Tuning a nanobody against a cupredoxin domain

The target is a cupredoxin domain-containing protein from Actinomycetes: MRRRALLGALLTAPGAAAAASCGRGSAAAPAPPAVSVVVRDIAFDPAEVEVRSGDAVEWVFDDGGILHQVRGDGFDSGIVGGGTFRHTFTAAGEHPYVCSVHPHMTGVVRVVAAG

The starting binder is a 126-residue nanobody: EVQLLESGGGLVQAGDSLRLSCAASGRTSDLYIMGWFRQAPGKEREFVAAILWEDDSTYYADSVKGRFTISRDNAKNTVYLQMNSLKPEDTAIYYCAALLRRDEGGTPSRDGFDYWGQGTQVTVSS

Co-folded model of the target and the binder:
Amino acid sequence: MRRRALLGALLTAPGAAAAASCGRGSAAAPAPPAVSVVVRDIAFDPAEVEVRSGDAVEWVFDDGGILHQVRGDGFDSGIVGGGTFRHTFTAAGEHPYVCSVHPHMTGVVRVVAAG
Amino acid sequence: EVQLLESGGGLVQAGDSLRLSCAASGRTSDLYIMGWFRQAPGKEREFVAAILWEDDSTYYADSVKGRFTISRDNAKNTVYLQMNSLKPEDTAIYYCAALLRRDEGGTPSRDGFDYWGQGTQVTVSS
Repeated sequence: MRRRALLGALLTAPGAAAAASCGRGSAAAPAPPAVSVVVRDIAFDPAEVEVRSGDAVEWVFDDGGILHQVRGDGFDSGIVGGGTFRHTFTAAGEHPYVCSVHPHMTGVVRVVAAG
Repeated sequence: EVQLLESGGGLVQAGDSLRLSCAASGRTSDLYIMGWFRQAPGKEREFVAAILWEDDSTYYADSVKGRFTISRDNAKNTVYLQMNSLKPEDTAIYYCAALLRRDEGGTPSRDGFDYWGQGTQVTVSS
């Protein structure tokens, strides 16, 4: 039975993540994403990224509480003012996305076959 | 060039339901998103819910998911916010907001929504 861990981690300051200690007892950490996209200044930075099939992309919403969205075919962050959104891409090709709140704010994830 | 008129606010008890309405008039053929925000005393205005005009996709703040439902009446250019299981922390002025489609490249709105109603008070007593 698969269970998604629903994390209510809202607006965590990025600097707090630096407190992670090495050498402690093992804690399962999520696999790092292949690419991070920062959402700032009403833009996706970078707007175009390339990953391999099976890679995760993480969007970090860091625009001072301004509402944004990552909405593509098969992935949708919802309308949020902070936090992160992660999606794992499997189908090769281009995956365009948009912020519905700012319709000219667009991006694309290009997925190349693993190989 | 869009005017928004909220109605339906009031004083209710915790656990009650209330339905807000927002009627849009003026340049309504260009509606793209309508939604609701709220502002409690001493706090910043926060997002509550939105509905996309083209496909009726709905979005909610985590604090209201499962309790509030946004819907619309396309023939009347009206959106509704059905608020169930109200809590004292839902007490706020509720604002209707709208975004129109833009045909040319203007400066992007930092708030995302260009048109706002005057607000309607919702008070939930314990």

The site lies in the target's loops and includes a nonpolar group (I42, I66, L67, I79), a polar patch (Q69, R71, D76) and the stretch from S100 to H104. The binder meets it with its three variable loops, CDR1 to CDR3, and framework residues F37 and F47. Numbering is sequential along each chain, not an antibody scheme.

Nothing here is measured in a lab: structures are predicted, and each effect is judged from the modelled interface. Every mutant changes the binder and is compared with the current lead, initially the starting sequence.

Problem: What follows from R to K at position 101 and D to R at position 111, both in CDR3?

Solution: The mutant is expected to be a stronger binder and becomes the current lead. Position 101 has no lasting target contact either way, R111 only grazes target H102, and binder P108 leaves target I42. These contacts do not explain the gain.

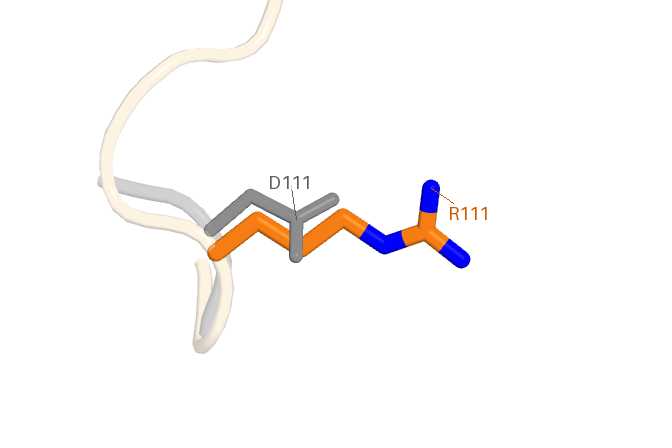
D to R at position 111, with no target residue near enough to draw; close-ups show old side chains in gray, new ones in orange and target residues in blue. Each close-up shows one of several predicted models, with close polar atoms joined by dashes; the text counts only contacts that most of the models share.

Problem: How do R to S at position 102 and G to T at position 112 fare in CDR3?

Solution: The pair is predicted to be harmful and is dropped. Binder position 102 loses its faint touch on target H104. T112 trades glycine's light contact with target V101 and H102 for packing and a hydrogen bond at L67. Binder I33 and E104 also gain contacts, but S109 loses its backbone hydrogen bond to target H102. New contacts need not mean a better design.

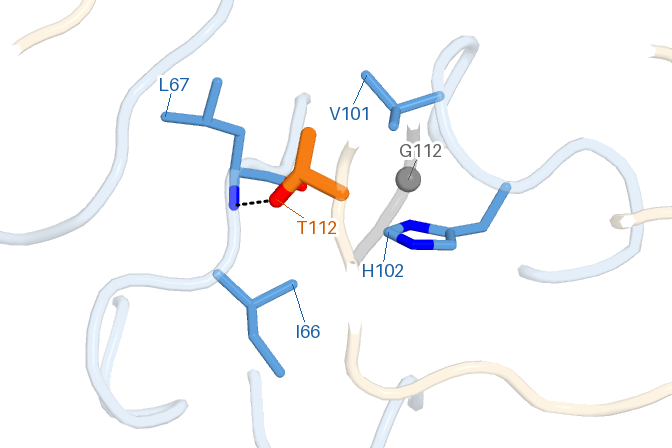
G to T at position 112, beside target I66, L67, V101 and H102.

Problem: What about Y to K at position 32 in CDR1, with P to Y at position 108 in CDR3?

Solution: Stronger binding is expected, and both changes enter the current lead. K32 rests against target P103, as the tyrosine did. Y108 extends proline's contact with target H104 to P103, plausibly because a broad aromatic face suits those rings. Binder L52 and E54 gain contacts with target R71, while Y59 stops packing against Q69 and S109 loses its bond to H102. Neither change can take sole credit.

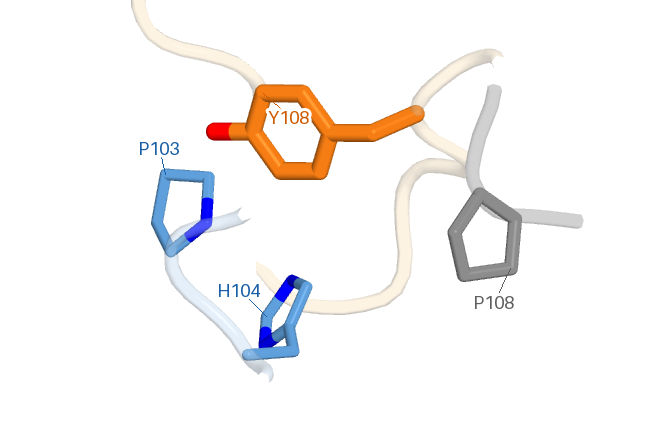
P to Y at position 108, beside target P103 and H104.

Problem: What does Y to R at position 59 do in CDR2?

Solution: It is predicted to be very harmful, and the model cannot place the mutant reliably. Y59 hydrogen-bonds to target Q69, R71 and D76 and lies against D76, G78 and I79. Arginine lacks the ring and brings positive charge near target R71, either of which may matter.

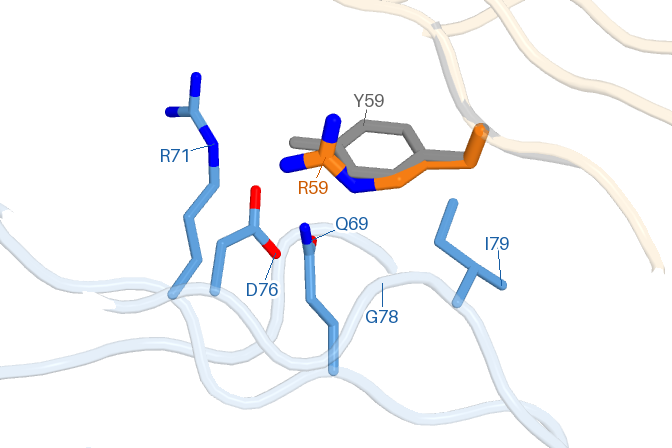
Y to R at position 59, overlaid on the lead's pose near target Q69, R71, D76 and I79.

Problem: Suppose we combine K to Q at position 32 with Y to D at position 108?

Solution: A much weaker binder is expected, with no dependable binding arrangement. Both original residues lean on target P103, and Y108 also covers H104. Small, charged aspartate seems a poor substitute for that ring, though the pair does not isolate it.

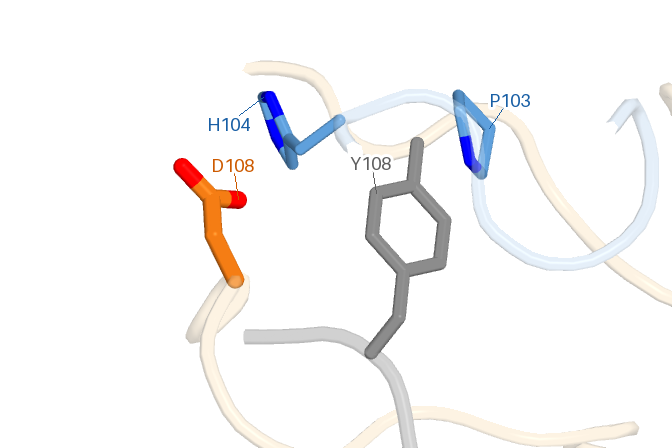
Y to D at position 108, overlaid on the lead's pose near target P103 and H104.

Problem: What comes of G to Y at position 106 in CDR3?

Solution: This change is predicted to be helpful and joins the current lead. Glycine only brushed target H104, whereas Y106 makes a backbone hydrogen bond to it, and binder L99 now reaches target P103. Replacing flexible glycine may steady the loop in a useful shape.

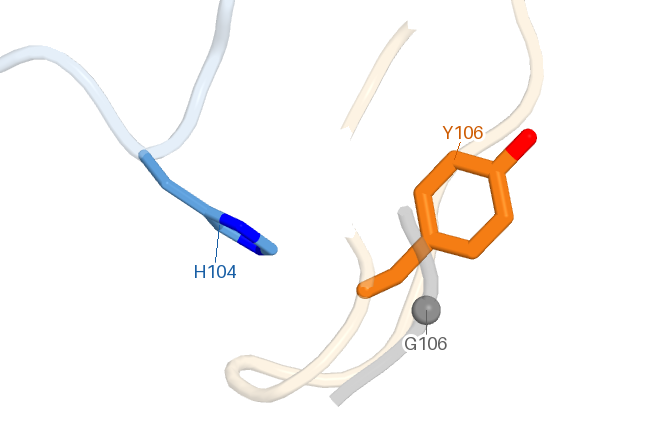
G to Y at position 106, beside target H104.

Problem: How does L to M at position 99 in CDR3 turn out?

Solution: Predicted binding is far weaker, and the pose becomes uncertain. L99 nestles against target V101 and P103. Methionine is also nonpolar but is unbranched and more flexible, suggesting that shape matters here.

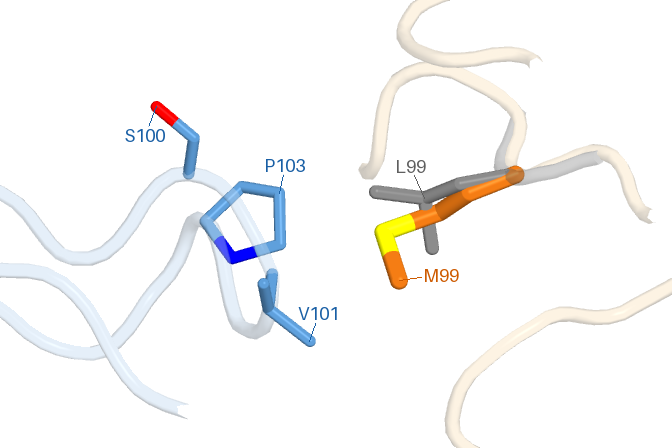
L to M at position 99, overlaid on the lead's pose near target S100, V101 and P103.

Problem: What happens with I to V at position 33 in CDR1 and D to S at position 55 in CDR2?

Solution: Together they are predicted to be very harmful, leaving no trustworthy pose. I33 sits against target S100, and D55 forms a salt bridge with target R71. Valine shortens the first and serine uncharges the second, so either could be responsible.

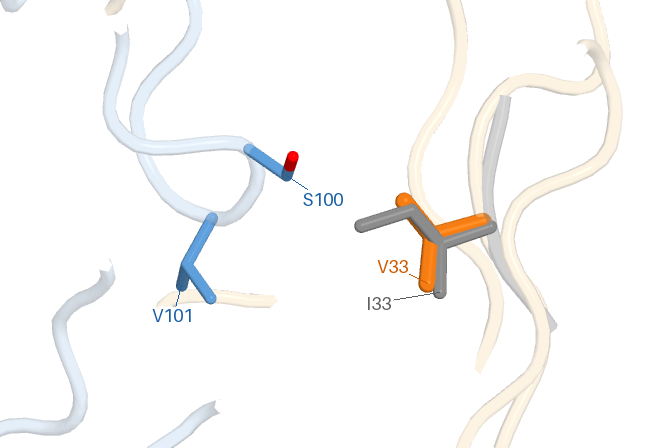
I to V at position 33, overlaid on the lead's pose near target S100 and V101.

Problem: And L to S at position 99 with E to S at position 104, both in CDR3?

Solution: The mutant is expected to be a much weaker binder and cannot be positioned with confidence. Binder E104 only skims target H104, so losing leucine's nonpolar contact with target V101 and P103 is the likelier cause.

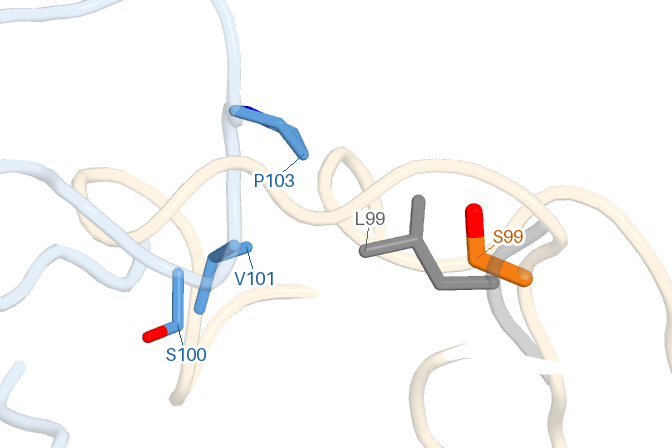
L to S at position 99, overlaid on the lead's pose near target S100, V101 and P103.

Problem: What results from L to E at position 52 in CDR2 and R to A at position 110 in CDR3?

Solution: The predicted harm is large, and no clear pose emerges. L52 lies against target R71 and S100. R110 lies along target I42 and I66, forms a salt bridge with D63 and makes a backbone hydrogen bond to H102. Alanine lacks its reach and charge, while glutamate puts charge into a packing position. Both may contribute.

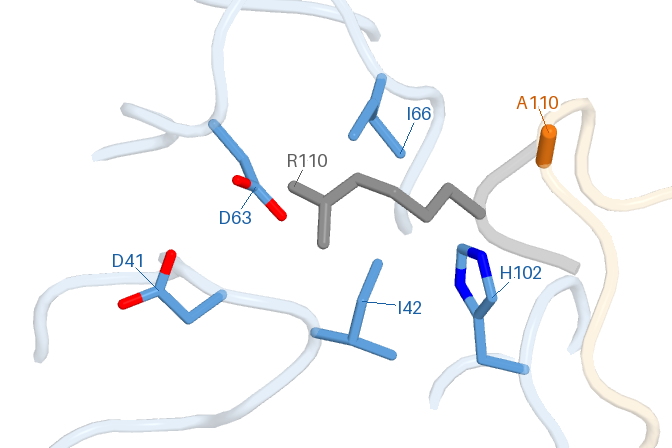
R to A at position 110, overlaid on the lead's pose near target I42, D63, I66 and H102.

Problem: What does D to A at position 55 do alone?

Solution: Much weaker binding is expected, and the binder's placement is unresolved. Alanine cannot keep the salt bridge to target R71, so that charge pair appears important.

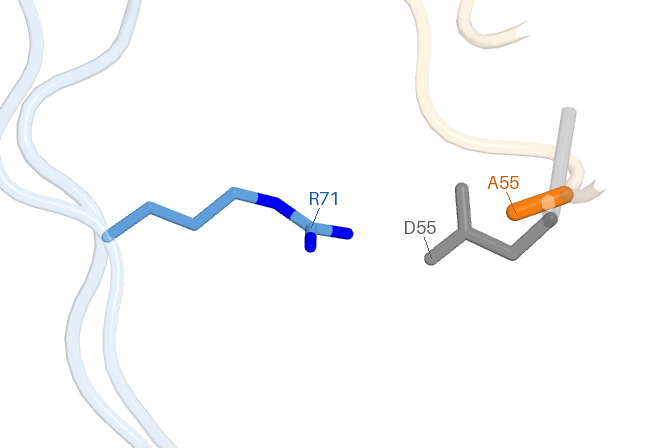
D to A at position 55, overlaid on the lead's pose near target R71.

Problem: How does K to W at position 32 compare?

Solution: It is predicted to be harmless, with no real gain, so the current lead keeps lysine. W32 retains the contact with target P103 and adds a hydrogen bond to the backbone of target S100. This position seems to accept quite different large side chains.

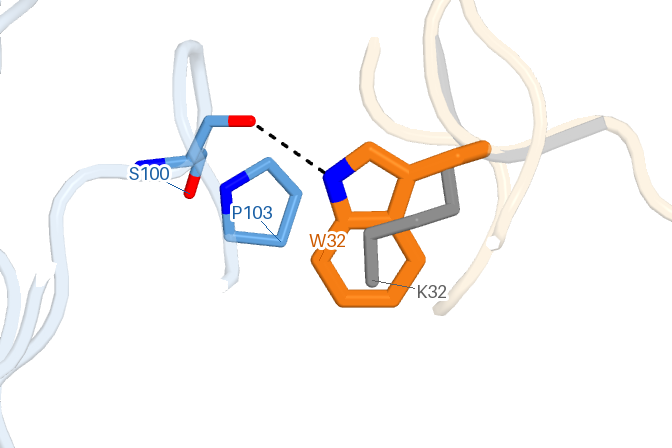
K to W at position 32, beside target S100 and P103.

Problem: What is the effect of R to F at position 110?

Solution: The mutant is expected to be a far weaker binder, without a convincing pose. Phenylalanine might suit target I42 and I66 but cannot pair with D63. Arginine probably fits because it offers both a long nonpolar stem and a charged tip.

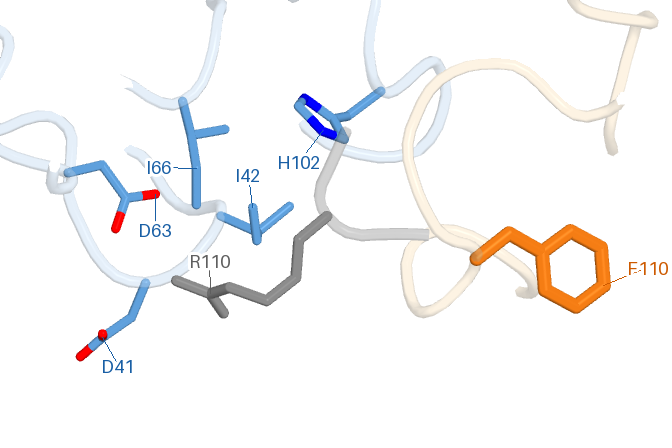
R to F at position 110, overlaid on the lead's pose near target I42, D63, I66 and H102.

Problem: What if D to S at position 55 accompanies Y to S at position 59?

Solution: This is predicted to be very harmful, and the model settles on no reliable complex. S55 lacks the charge that pairs with target R71. S59 keeps a hydroxyl but probably cannot span target Q69, R71 and D76 as tyrosine does.

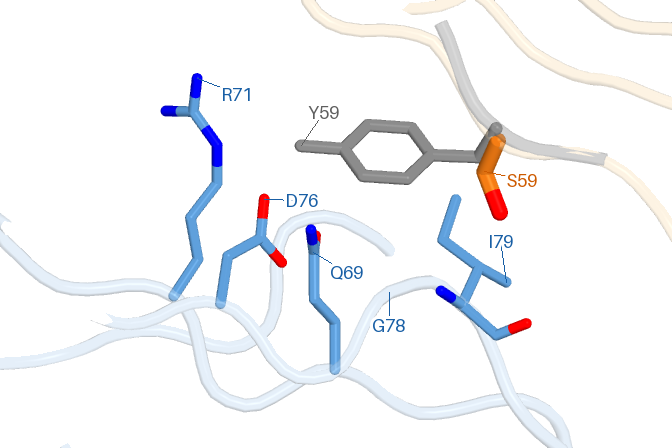
Y to S at position 59, overlaid on the lead's pose near target Q69, R71, D76 and I79.

Problem: Where do I to T at position 33 and G to Q at position 105 in CDR3 leave us?

Solution: Expected binding falls sharply, and the pose is in doubt. Threonine offers target S100 less nonpolar surface than isoleucine, and glutamine may strain the loop where glycine just grazes target H104. Their effects cannot be separated.

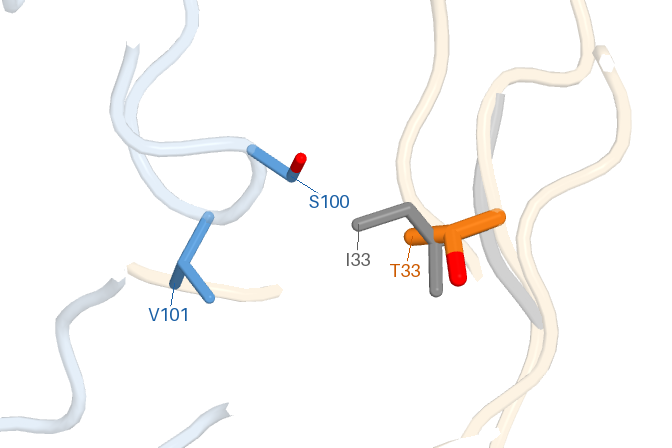
I to T at position 33, overlaid on the lead's pose near target S100 and V101.

Problem: What follows from Y to Q at position 108?

Solution: A much weaker binder is predicted. Q108 holds no lasting contact where tyrosine covered target P103 and H104. Binder L99 also loses target P103, and Y106 its bond to H104, although K32 gains one to the backbone of target S100. The ring seems to support neighbouring contacts too.

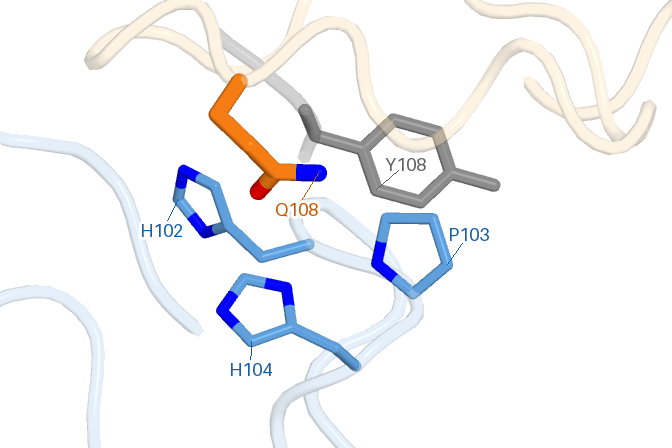
Y to Q at position 108, beside target H102, P103 and H104.

Problem: How do L to F at position 99 and Y to F at position 108 fare together?

Solution: They are predicted to be very harmful, with no credible placement. F99 may be too bulky beside target V101 and P103. F108 keeps the ring that met target P103 and H104 but lacks the hydroxyl, whose importance remains unknown.

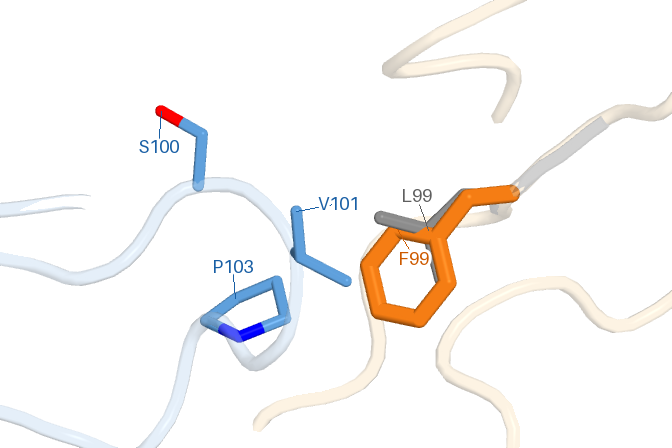
L to F at position 99, overlaid on the lead's pose near target S100, V101 and P103.

The best design carries K32, K101, Y106, Y108 and R111. It is expected to be a much stronger binder than the start, and its interface is modelled with confidence.

Its sequence is: EVQLLESGGGLVQAGDSLRLSCAASGRTSDLKIMGWFRQAPGKEREFVAAILWEDDSTYYADSVKGRFTISRDNAKNTVYLQMNSLKPEDTAIYYCAALLKRDEGYTYSRRGFDYWGQGTQVTVSS

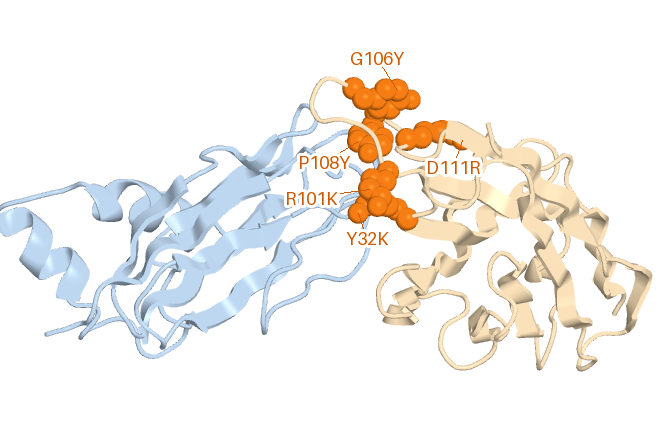
The final complex, with the target pale blue, the binder pale orange and side chains that differ from the start as orange spheres.

At the target's polar patch, the predictions favor binder D55 for its negative charge beside R71, and Y59 for its ring and hydroxyl. At target V101, P103 and H104, they favor branched, nonpolar L99, aromatic Y108 and tyrosine over glycine at position 106. Long, positive R110 suits target I42, I66 and D63.

Binder I33 and L52 supply nonpolar contact at target S100, though neither is changed alone. F37 and F47 meet target L67, and S57 hydrogen-bonds to R71, all untested. Position 32 accepts lysine or tryptophan. The predictions argue against removing the charges at 55 and 110, losing the rings at 59 and 108, or replacing L99, even with similar methionine.